# A nanobody against a DUF6794 protein: seventeen residues' worth of chemistry, tried in order

A methionine on a helix of the target lay beneath three side chains of the starting binder, an oily spot in a neighborhood otherwise rich in charge. The target is a DUF6794 domain-containing protein from *Undibacterium*, and the binder is a nanobody. The structures and the binding outcomes below were all computed; no measured affinity supports any of them.

Target: MIAEKMSALIPSDSPPKSKKLSGTLPRSQWPETVGETVEDLLSRLSPQDKEMIRATRREDLILFRRGLGRSISKHYGLNQGNRRLFMAACGRRCNPADAAFRIIESLWLRLRGN

Starting nanobody: QVQLQESGGGLVMTGGSLRLSCAVSGRGSEIVMMAWFRQAPGKEREFVSGMVLKYGFTYSADSVKDRFTISRDKTKNTVYLQMNSLKPEDTAVYYCAASGGPFLFDFEDEDNYNYWGQGTQVTVSS

The two are predicted to dock like this:
Amino acid sequence: MIAEKMSALIPSDSPPKSKKLSGTLPRSQWPETVGETVEDLLSRLSPQDKEMIRATRREDLILFRRGLGRSISKHYGLNQGNRRLFMAACGRRCNPADAAFRIIESLWLRLRGN
Amino acid sequence: QVQLQESGGGLVMTGGSLRLSCAVSGRGSEIVMMAWFRQAPGKEREFVSGMVLKYGFTYSADSVKDRFTISRDKTKNTVYLQMNSLKPEDTAVYYCAASGGPFLFDFEDEDNYNYWGQGTQVTVSS
């Protein structure tokens, strides 16, 4: 009874900030597809972070390019030879920042139920 | 150039309330996010609360999220920090900071903020 009430009073929020995208994953843990990357991002992002992304309009996603996009590029090795993810995200016609942005767009679509 | 000026600090008893203000002057059109940081004596400066201005999203450190509320008055170009249920451990110099872009995973990273106020002292006594 008391434990249930305490659980009901605990905010649904995850930690206010996540450092889980700091640094770079070991090569053995690099995702190779956009889908795998989005699933990994969903496992690391707080509910508050997810809501911020979900509620942002498509035309405003560019505002995350320098923050979230840079973190994605570092964490998943886009600057360090993760060629399979790079090719899956946008192929030969883009750079790591563009690949990271494609991943952000895919994440955004998933959060909106697409 | 953007200039930030804090006000509203002072001495308050445990359990009391204060409202800090941060007035923004200059060219603020490129500011996307604003935040409050604080530095207690002998400690490193730490994030308190922040806001993504366009969307009104707010974000607060766990230690204050149920007691402090960040808000904005667009007509006065001012951001506020309402501090309730104050405790002695809230004693610190409080700084207003601003950034040109939201850094979702770097909200609490001081290095992402381009503009800083001079700080206002808050002292919570027993």
């Amino acid at each position: 009874m008391i434990a249930e009430k305490m659980s009901a009073l605990i905010p649904s929020d995850s930690p206010p900030k996540s450092k889980k995208l700091s640094g770079t994953l070991p090569r053995s843990q690099w995702p190779e597809t956009v889908g795998e990357t989005v699933e990994d991002l969903l496992s690391r992002l707080s509910p508050q972070d997810k809501e911020m992304i979900r509620a942002t309009r498509r035309e405003d996603l560019i505002l995350f390019r320098r923050g979230l996009g840079r973190s994605i590029s570092k964490h998943y090795g886009l600057n360090q030879g993760n060629r399979r993810l790079f090719m899956a995200a946008c192929g030969r016609r883009c750079n790591p920042a563009d690949a990271a942005f494609r991943i952000i767009e895919s994440l955004w679509l998933r959060l909106r139920g697409n | 150039q953007v200039q930030l000026q804090e006000s509203g600090g002072g001495l308050v008893m445990t359990g009391g309330s204060l409202r800090l203000s941060c007035a923004v002057s200059g060219r603020g059109s490129e500011i996307v996010m604003m935040a409050w940081f604080r530095q207690a004596p002998g400690k490193e400066r730490e994030f308190v609360s922040g806001m993504v201005l366009k969307y009104g999203f707010t974000y607060s450190a766990d230690s204050v999220k149920d007691r402090f509320t960040i808000s904005r008055d667009k007509t006065k170009n001012t951001v506020y920090l309402q501090m309730n249920s104050l405790k002695p451990e809230d004693t610190a110099v409080y700084y207003c900071a601003a950034s040109g872009g939201p850094f979702l995973f770097d909200f609490e990273d001081e290095d992402n903020y381009n503009y800083w106020g001079q700080g206002t002292q808050v002292t919570v006594s027993s």

Residues are numbered sequentially along each chain, not by an antibody scheme. The methionine is the target's Met52, touched at the start by the binder's Val52 and Phe57 from CDR2 and Leu104 from CDR3. Elsewhere, binder Phe105 sat among the target's Ser18, Leu21, Leu45 and Leu68. Each trial was compared with the incumbent, the best design so far.

## Trial 1: Lys54→Leu/Leu104→Ile

In CDR2, binder Lys54 formed a salt bridge with the target's Asp60 but also lay close to the like-charged Arg57. In CDR3, Leu104 packed against the target's Met52, Ile53 and Phe64.

With Lys54→Leu/Leu104→Ile, binding was predicted to improve, and both mutations were carried forward. Leu54 made only slight contact with the target's Asp60 and Leu63, while Ile104 kept its three neighbors and added Asp49. Losing the salt bridge may have been offset by relief from Arg57, but the pair cannot be separated.

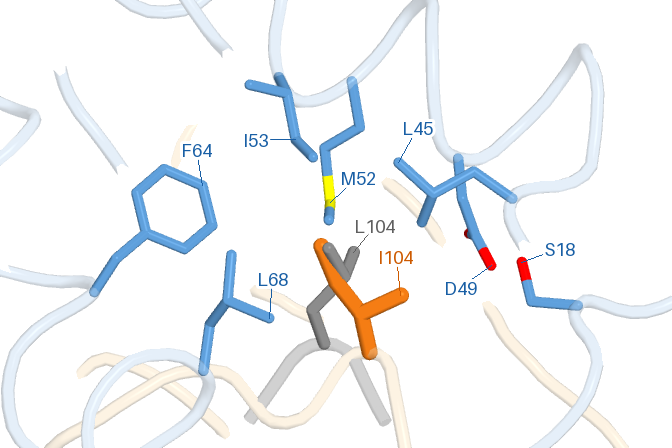
Leu104→Ile, with the old side chain in gray, the new one in orange and target residues, including Asp49, Met52, Ile53 and Phe64, in blue. In every panel, a dashed line is a polar contact in that particular model; the description keeps to bonds found in a majority of the models.

## Trial 2: Pro102→Ile

Binder Pro102, in CDR3, packed against the target's Leu63 and Phe64.

Once Pro102→Ile was made, the binder was predicted to grip the target far more tightly than the incumbent did, and the mutation was kept. Ile102 held the same packing and added backbone-to-backbone hydrogen bonds with the target's Leu63 and Leu68. Nearby, binder Asp106 gained a hydrogen bond to the target's Ser71. Proline lacks the backbone N–H that isoleucine has, which probably helps explain the new backbone pairing.

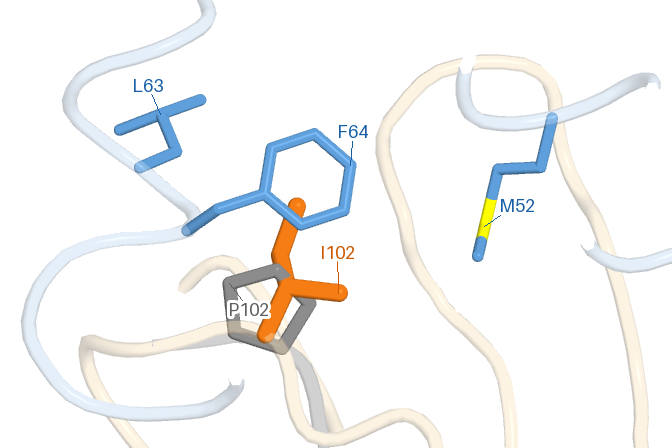
Pro102→Ile beside the target's Met52, Leu63 and Phe64.

## Trial 3: Val52→Ile/Leu54→Phe

Both positions are in CDR2. Binder Val52 packed on the target's Met52, and Leu54 on the target's Asp60.

Looking at Val52→Ile/Leu54→Phe, the predicted binding verdict was neutral, so the incumbent stayed. Ile52 still covered Met52, and Phe54 reached the target's Leu63 as well as Asp60. Binder Tyr55 gained a hydrogen bond to the target's Thr56, but Val32 lost its packing on Leu63, Phe57 its packing on Glu51, and Ile102 one backbone bond, to Leu63. The added bulk seems to have bought contacts at the expense of others.

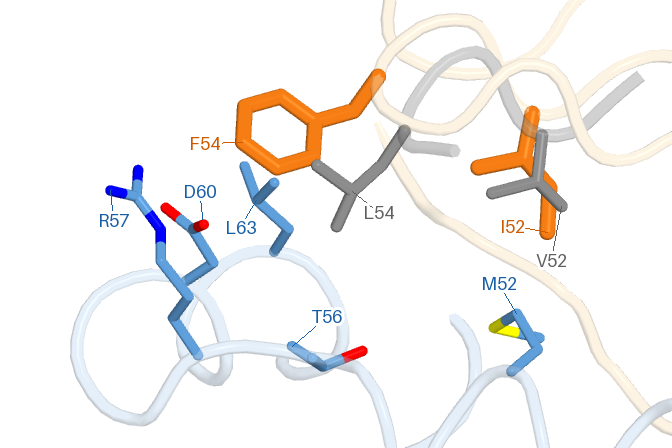
Leu54→Phe and Val52→Ile near the target's Met52, Thr56, Arg57, Asp60 and Leu63.

## Trial 4: Val52→Asp/Gly100→Lys/Ile102→Tyr

Binder Val52 packed on the target's Met52, Gly100 in CDR3 made slight contact with Arg66, and Ile102 combined packing on Leu63 and Phe64 with its two backbone hydrogen bonds.

Val52→Asp/Gly100→Lys/Ile102→Tyr, applied to this binder, was predicted to yield a much looser binder, and the incumbent stayed. Tyr102 actually gained contacts, with the target's Met52 and Gly67, and binder Glu108 formed a salt bridge with Lys17. However, Asp52 set a charge against Met52, and Lys100 came close to the like-charged Arg66. Those misplaced charges are a reasonable suspicion, though no single mutation can be blamed.

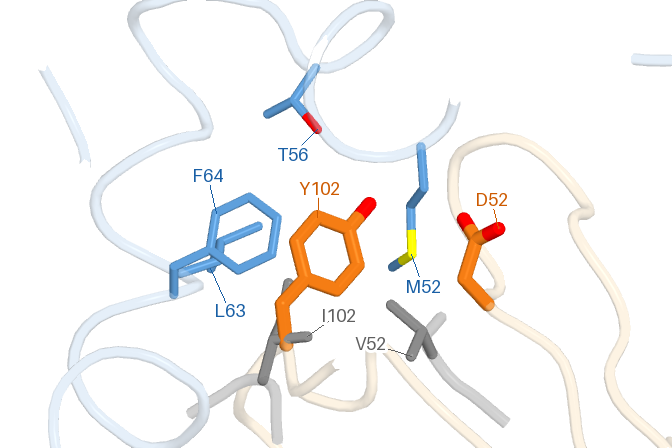
Ile102→Tyr and Val52→Asp near the target's Met52, Thr56, Leu63 and Phe64.

## Trial 5: Val32→Ile/Tyr55→Trp/Phe105→Ile

Binder Val32, in CDR1, packed on the target's Leu63. Tyr55 packed on Ala55 and Thr56 and hydrogen-bonded to the backbone of Ala55. Phe105 now touched seven target residues: Ser18, Lys19, Lys20, Leu21, Leu41, Leu45 and Leu68.

My guess, following the prediction, is that Val32→Ile/Tyr55→Trp/Phe105→Ile weakens binding greatly; the incumbent stayed. Ile32 kept its contact, and Trp55 spread over the target's Met52, Thr56, Leu63 and Phe64. Ile105 lost Ser18, Lys19 and Leu41. A smaller, non-aromatic side chain covering less of that cluster is one plausible reason, although three mutations came together.

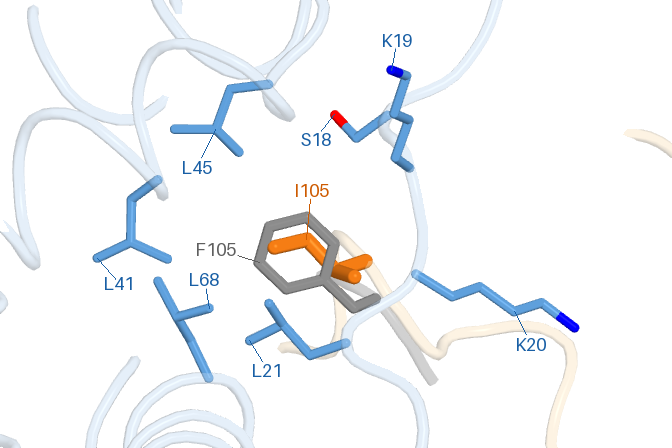
Phe105→Ile among the target's Ser18, Lys19, Lys20, Leu21, Leu41, Leu45 and Leu68.

## Trial 6: Tyr55→Leu/Asp106→Ile/Glu108→Asp

Binder Tyr55 had the contacts just described. In CDR3, Asp106 hydrogen-bonded to the target's Ser71, and Glu108 formed a salt bridge with Lys20.

For the variant Tyr55→Leu/Asp106→Ile/Glu108→Asp, predicted target affinity was lower than the incumbent's, which stayed. Leu55 packed only on the target's Met52, Ile106 made slight contact with Ser71, and Asp108 preserved the salt bridge. The loss of two hydrogen bonds may have contributed, but the trial does not divide the cost.

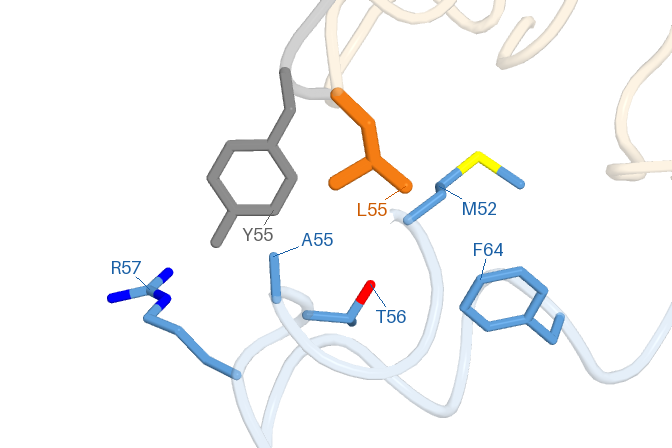
Tyr55→Leu near the target's Met52, Ala55, Thr56, Arg57 and Phe64.

## Trial 7: Asp106→Thr

This mutation returned to binder Asp106 and its hydrogen bond to the target's Ser71, now on its own.

With Asp106→Thr, binding was predicted to improve, and threonine was carried forward. Thr106 gave up the hydrogen bond and made only slight contact with Ser71. The gains lay elsewhere: binder Ser99 hydrogen-bonded to the target's Arg66, Phe103 packed on Arg66, and Ile102 packed on Met52 while losing its backbone bond with Leu68. The residue's own contacts do not explain the result; the shifts around it might.

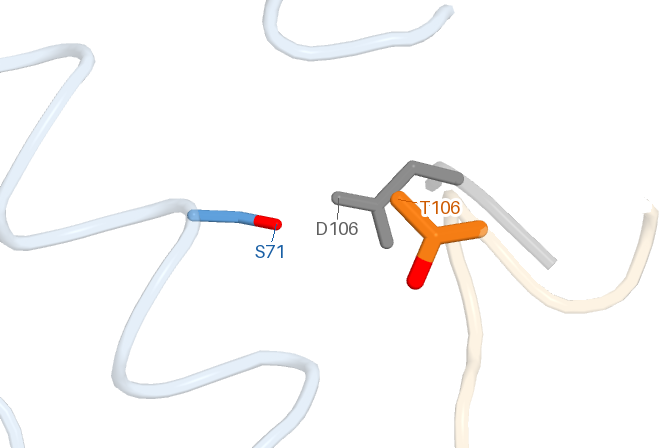
Asp106→Thr beside the target's Ser71.

## Trial 8: Gly101→Met

Binder Gly101, in CDR3, made slight contact with the target's Leu63 and Arg66.

Once Gly101→Met was made, the binder was predicted to grip the target about as tightly as the incumbent did, so glycine stayed. Met101 packed on both Leu63 and Arg66, but Ser99 lost its hydrogen bond to Arg66 and Phe103 its packing there. The larger side chain's gains were probably offset by those losses.

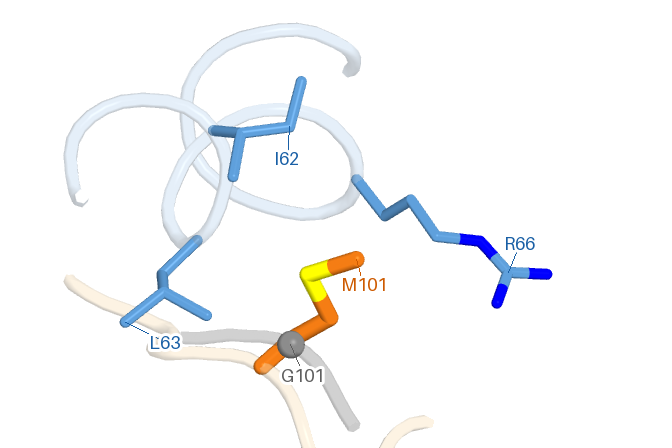
Gly101→Met near the target's Ile62, Leu63 and Arg66.

## Trial 9: Tyr59→Lys/Thr106→Ser

Binder Tyr59, in CDR2, packed on the target's Asp49 and hydrogen-bonded to it. Thr106 made slight contact with Ser71.

Looking at Tyr59→Lys/Thr106→Ser, the predicted verdict was strongly unfavorable, and the incumbent stayed. Lys59 formed a salt bridge with Asp49, and Ser106 still made slight contact with Ser71. Three other contacts disappeared: Ser99 and Phe103 with Arg66, and Ile102 with Met52. Smaller gains appeared at Asp60, Leu68 and Arg44. Opposite charge at Asp49 evidently did not make up for the rest, perhaps because the aromatic ring was gone.

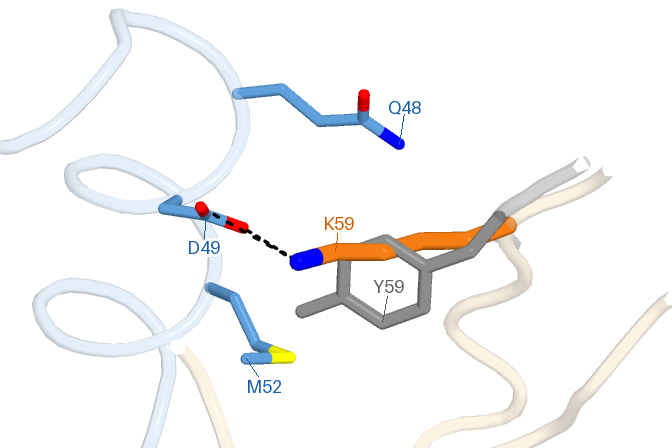
Tyr59→Lys near the target's Gln48, Asp49 and Met52.

## Trial 10: Tyr55→Phe/Gly101→Met/Asn114→Asp

Binder Tyr55 packed on the target's Thr56 and hydrogen-bonded to Asp60 and to the backbone of Arg57. Gly101 touched Leu63 and Arg66 slightly, as Asn114 in CDR3 did Arg66.

Tyr55→Phe/Gly101→Met/Asn114→Asp, applied to this binder, was predicted to yield a tighter binder, and all three were carried forward. Phe55 packed on the target's Met52, Ala55 and Thr56, Met101 on Leu63 and Arg66, and Asp114 formed a salt bridge with Arg66. Binder Asn112 gained a backbone hydrogen bond to Arg66, while Ser99 lost its own bond there and Val32 its packing on Leu63. Met101 had been neutral alone, so the gain probably needed at least one of its partners; which one remains open.

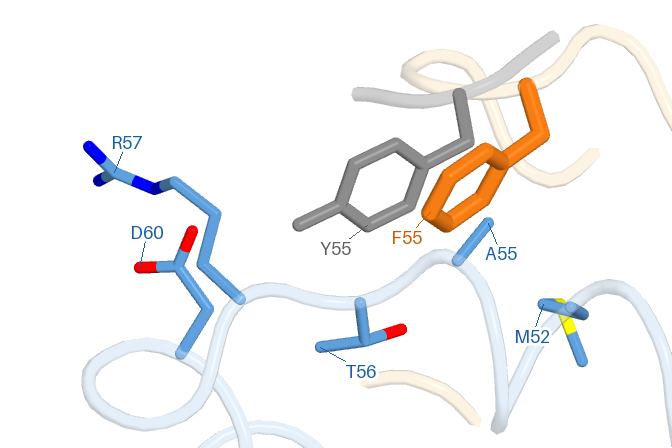
Tyr55→Phe near the target's Met52, Ala55, Thr56, Arg57 and Asp60.

## Trial 11: Phe103→Tyr/Asp114→Thr

Binder Phe103 packed on the target's Arg66 and Gly67, and Asp114 held its salt bridge with Arg66.

My guess, in line with the prediction, is that Phe103→Tyr/Asp114→Thr leaves binding unchanged; the incumbent stayed. Tyr103 kept both contacts, whereas Thr114 had no steady one. Asn112 lost its backbone bond to Arg66, and Val32 regained Leu63. Keeping an aromatic ring at 103 may have mattered more than the salt bridge, unless the two changes canceled out.

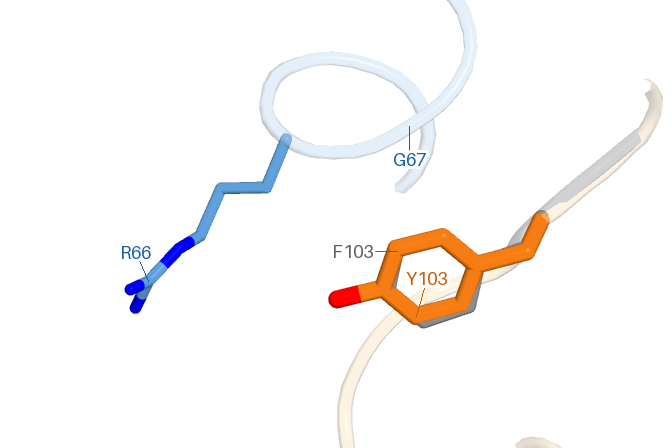
Phe103→Tyr beside the target's Arg66 and Gly67.

## Trial 12: Met101→Val/Ile102→Tyr/Asn112→Gly

Binder Met101 packed on the target's Leu63 and Arg66. Ile102 packed on Met52, Leu63 and Phe64, with a backbone bond to Leu63, and Asn112 made its backbone bond to Arg66.

For the variant Met101→Val/Ile102→Tyr/Asn112→Gly, predicted target affinity was far lower than the incumbent's, which stayed. The model placed none of the new residues reliably, so there are no contacts from which to draw a reason.

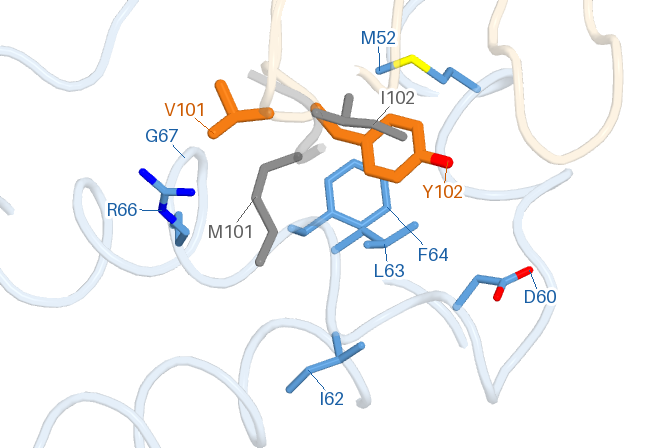
Ile102→Tyr and Met101→Val near the target's Met52, Asp60, Ile62, Leu63, Phe64, Arg66 and Gly67.

## Trial 13: Ser99→Phe

Binder Ser99, at the start of CDR3, made slight contact with the target's Arg66.

With Ser99→Phe, binding was predicted to weaken greatly, and serine stayed. Phe99 packed on Arg66, but Phe103 lost its packing there and Asn112 its backbone bond. The bulky ring probably crowded out neighbors that already served Arg66.

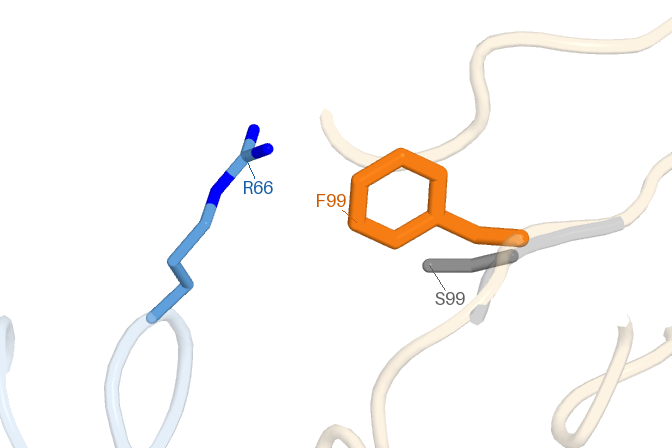
Ser99→Phe beside the target's Arg66.

## Trial 14: Thr58→Gln/Ile102→Phe/Thr106→Ser

Binder Thr58, in CDR2, made a backbone hydrogen bond to the target's Gln48. Ile102 had the contacts given in trial 12, and Thr106 touched Gly67 and Ser71 slightly.

Once Thr58→Gln/Ile102→Phe/Thr106→Ser was made, the binder was predicted to grip the target far more loosely than the incumbent did, and the incumbent stayed. Again the new residues could not be placed with confidence, and the cause is unresolved.

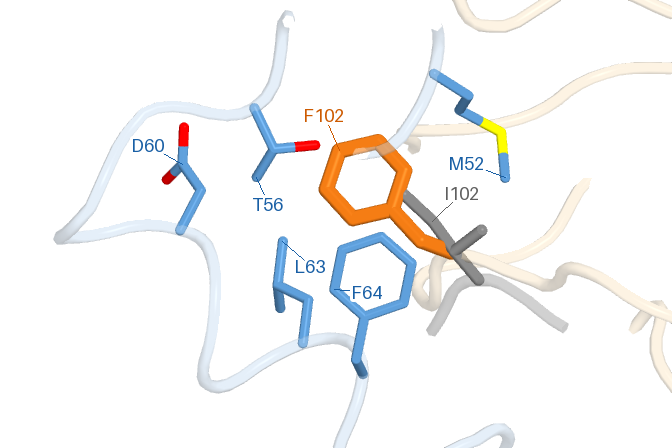
Ile102→Phe near the target's Met52, Thr56, Asp60, Leu63 and Phe64.

## Trial 15: Phe105→Tyr/Asn112→Ser

Binder Phe105 packed on the target's Ser18, Lys19, Lys20, Leu21, Leu45 and Leu68, and Asn112 made its backbone bond to Arg66.

Looking at Phe105→Tyr/Asn112→Ser, the predicted verdict was unfavorable, and the incumbent stayed. Tyr105 kept all six contacts. Ser112 touched Arg66 only slightly, though neighboring Asp111 picked up a backbone bond to it. A polar hydroxyl near the leucines may have carried a cost, but the contacts do not settle it.

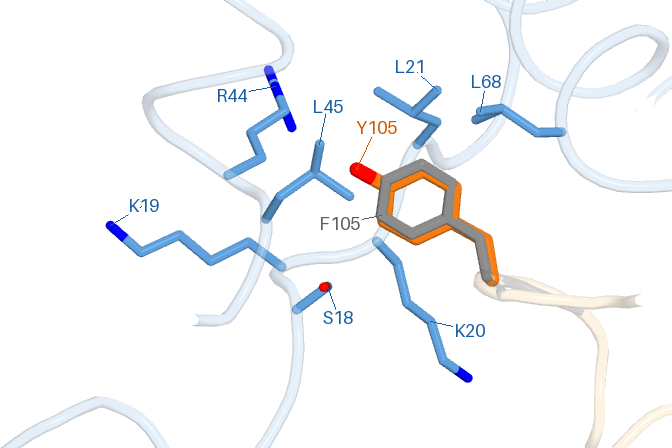
Phe105→Tyr among the target's Ser18, Lys19, Lys20, Leu21, Arg44, Leu45 and Leu68.

## Trial 16: Val52→Thr/Phe57→Glu/Asp114→Asn

Binder Val52 packed on the target's Met52, Phe57 on Gln48, Glu51 and Met52, and Asp114 held its salt bridge with Arg66.

Val52→Thr/Phe57→Glu/Asp114→Asn, applied to this binder, was predicted to yield a much looser binder, and the incumbent stayed. Thr52 still touched Met52, but Glu57 kept only Gln48 and came close to the like-charged Asp49. Asn114 had no steady contact. Thr58, Tyr59 and Phe103 also lost contacts with Gln48, Asp49 and Arg66, against small gains at Leu63 and Lys17. Negative charge beside Asp49 is a likely contributor, not a proven one.

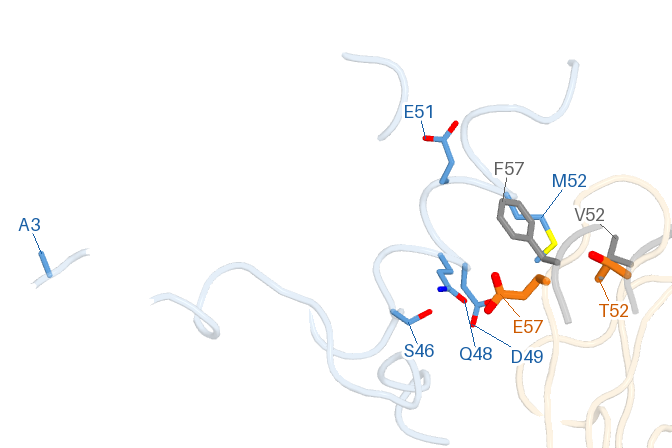
Phe57→Glu and Val52→Thr near the target's Ala3, Ser46, Gln48, Asp49, Glu51 and Met52.

## Trial 17: Phe103→Gly

Binder Phe103 packed on the target's Arg66 and Gly67.

My guess, as the prediction has it, is that Phe103→Gly weakens binding greatly; phenylalanine stayed. Gly103 could not be placed with confidence. Glycine has no side chain to replace the lost aromatic surface, which is the simplest explanation.

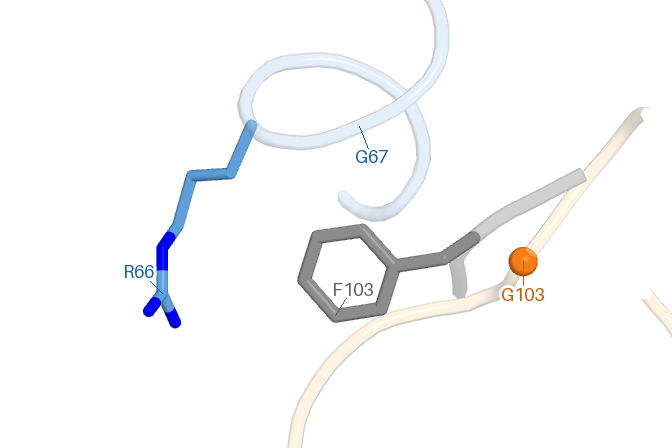
Phe103→Gly beside the target's Arg66 and Gly67.

## The best design

The incumbent from trial 10 remained the best. It carries Lys54→Leu, Tyr55→Phe, Gly101→Met, Pro102→Ile, Leu104→Ile, Asp106→Thr and Asn114→Asp, and is predicted to bind far better than the starting nanobody.

Best design: QVQLQESGGGLVMTGGSLRLSCAVSGRGSEIVMMAWFRQAPGKEREFVSGMVLLFGFTYSADSVKDRFTISRDKTKNTVYLQMNSLKPEDTAVYYCAASGMIFIFTFEDEDNYDYWGQGTQVTVSS

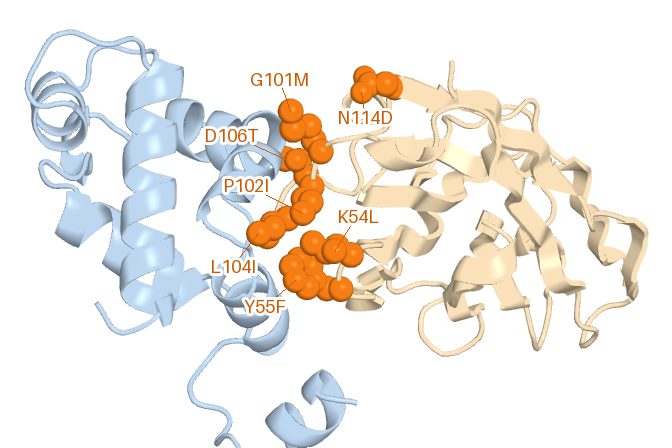
The whole complex, with the target in pale blue, the binder in pale orange and the side chains that differ from the start as orange spheres.

## What this target wants from a binder

The predictions favor a greasy CDR3 core with well-placed charges around it. The clearest lessons come from single mutations. Position 102 favors isoleucine over proline, joining packing on the target's Leu63 and Phe64 to backbone pairing; tyrosine and phenylalanine there appeared only in losing combinations. Position 103 needs a side chain, preferably aromatic, against Arg66 and Gly67: glycine lost badly, while tyrosine was tolerated alongside another change. Position 99 should stay small, since phenylalanine cost a great deal. Position 106 favors threonine over aspartate, for reasons the contacts leave unclear.

Other lessons are more tentative because mutations came together. Phenylalanine looks best at 105, among the target's leucines and lysines, and isoleucine serves well at 104. In CDR2, the predictions favor a nonpolar residue at 52 and phenylalanine at 55 and 57, around Met52, with tyrosine at 59 beside Asp49. Methionine at 101 is acceptable, and aspartate at 114 can pair with Arg66 but may not be essential.

What to avoid follows from the target's charges: negative side chains near Asp49 and Glu51, positive ones near Arg57 and Arg66, and bulk that displaces contacts already made. A new salt bridge or a larger contact patch did not guarantee a better prediction; what the neighboring residues lost mattered too.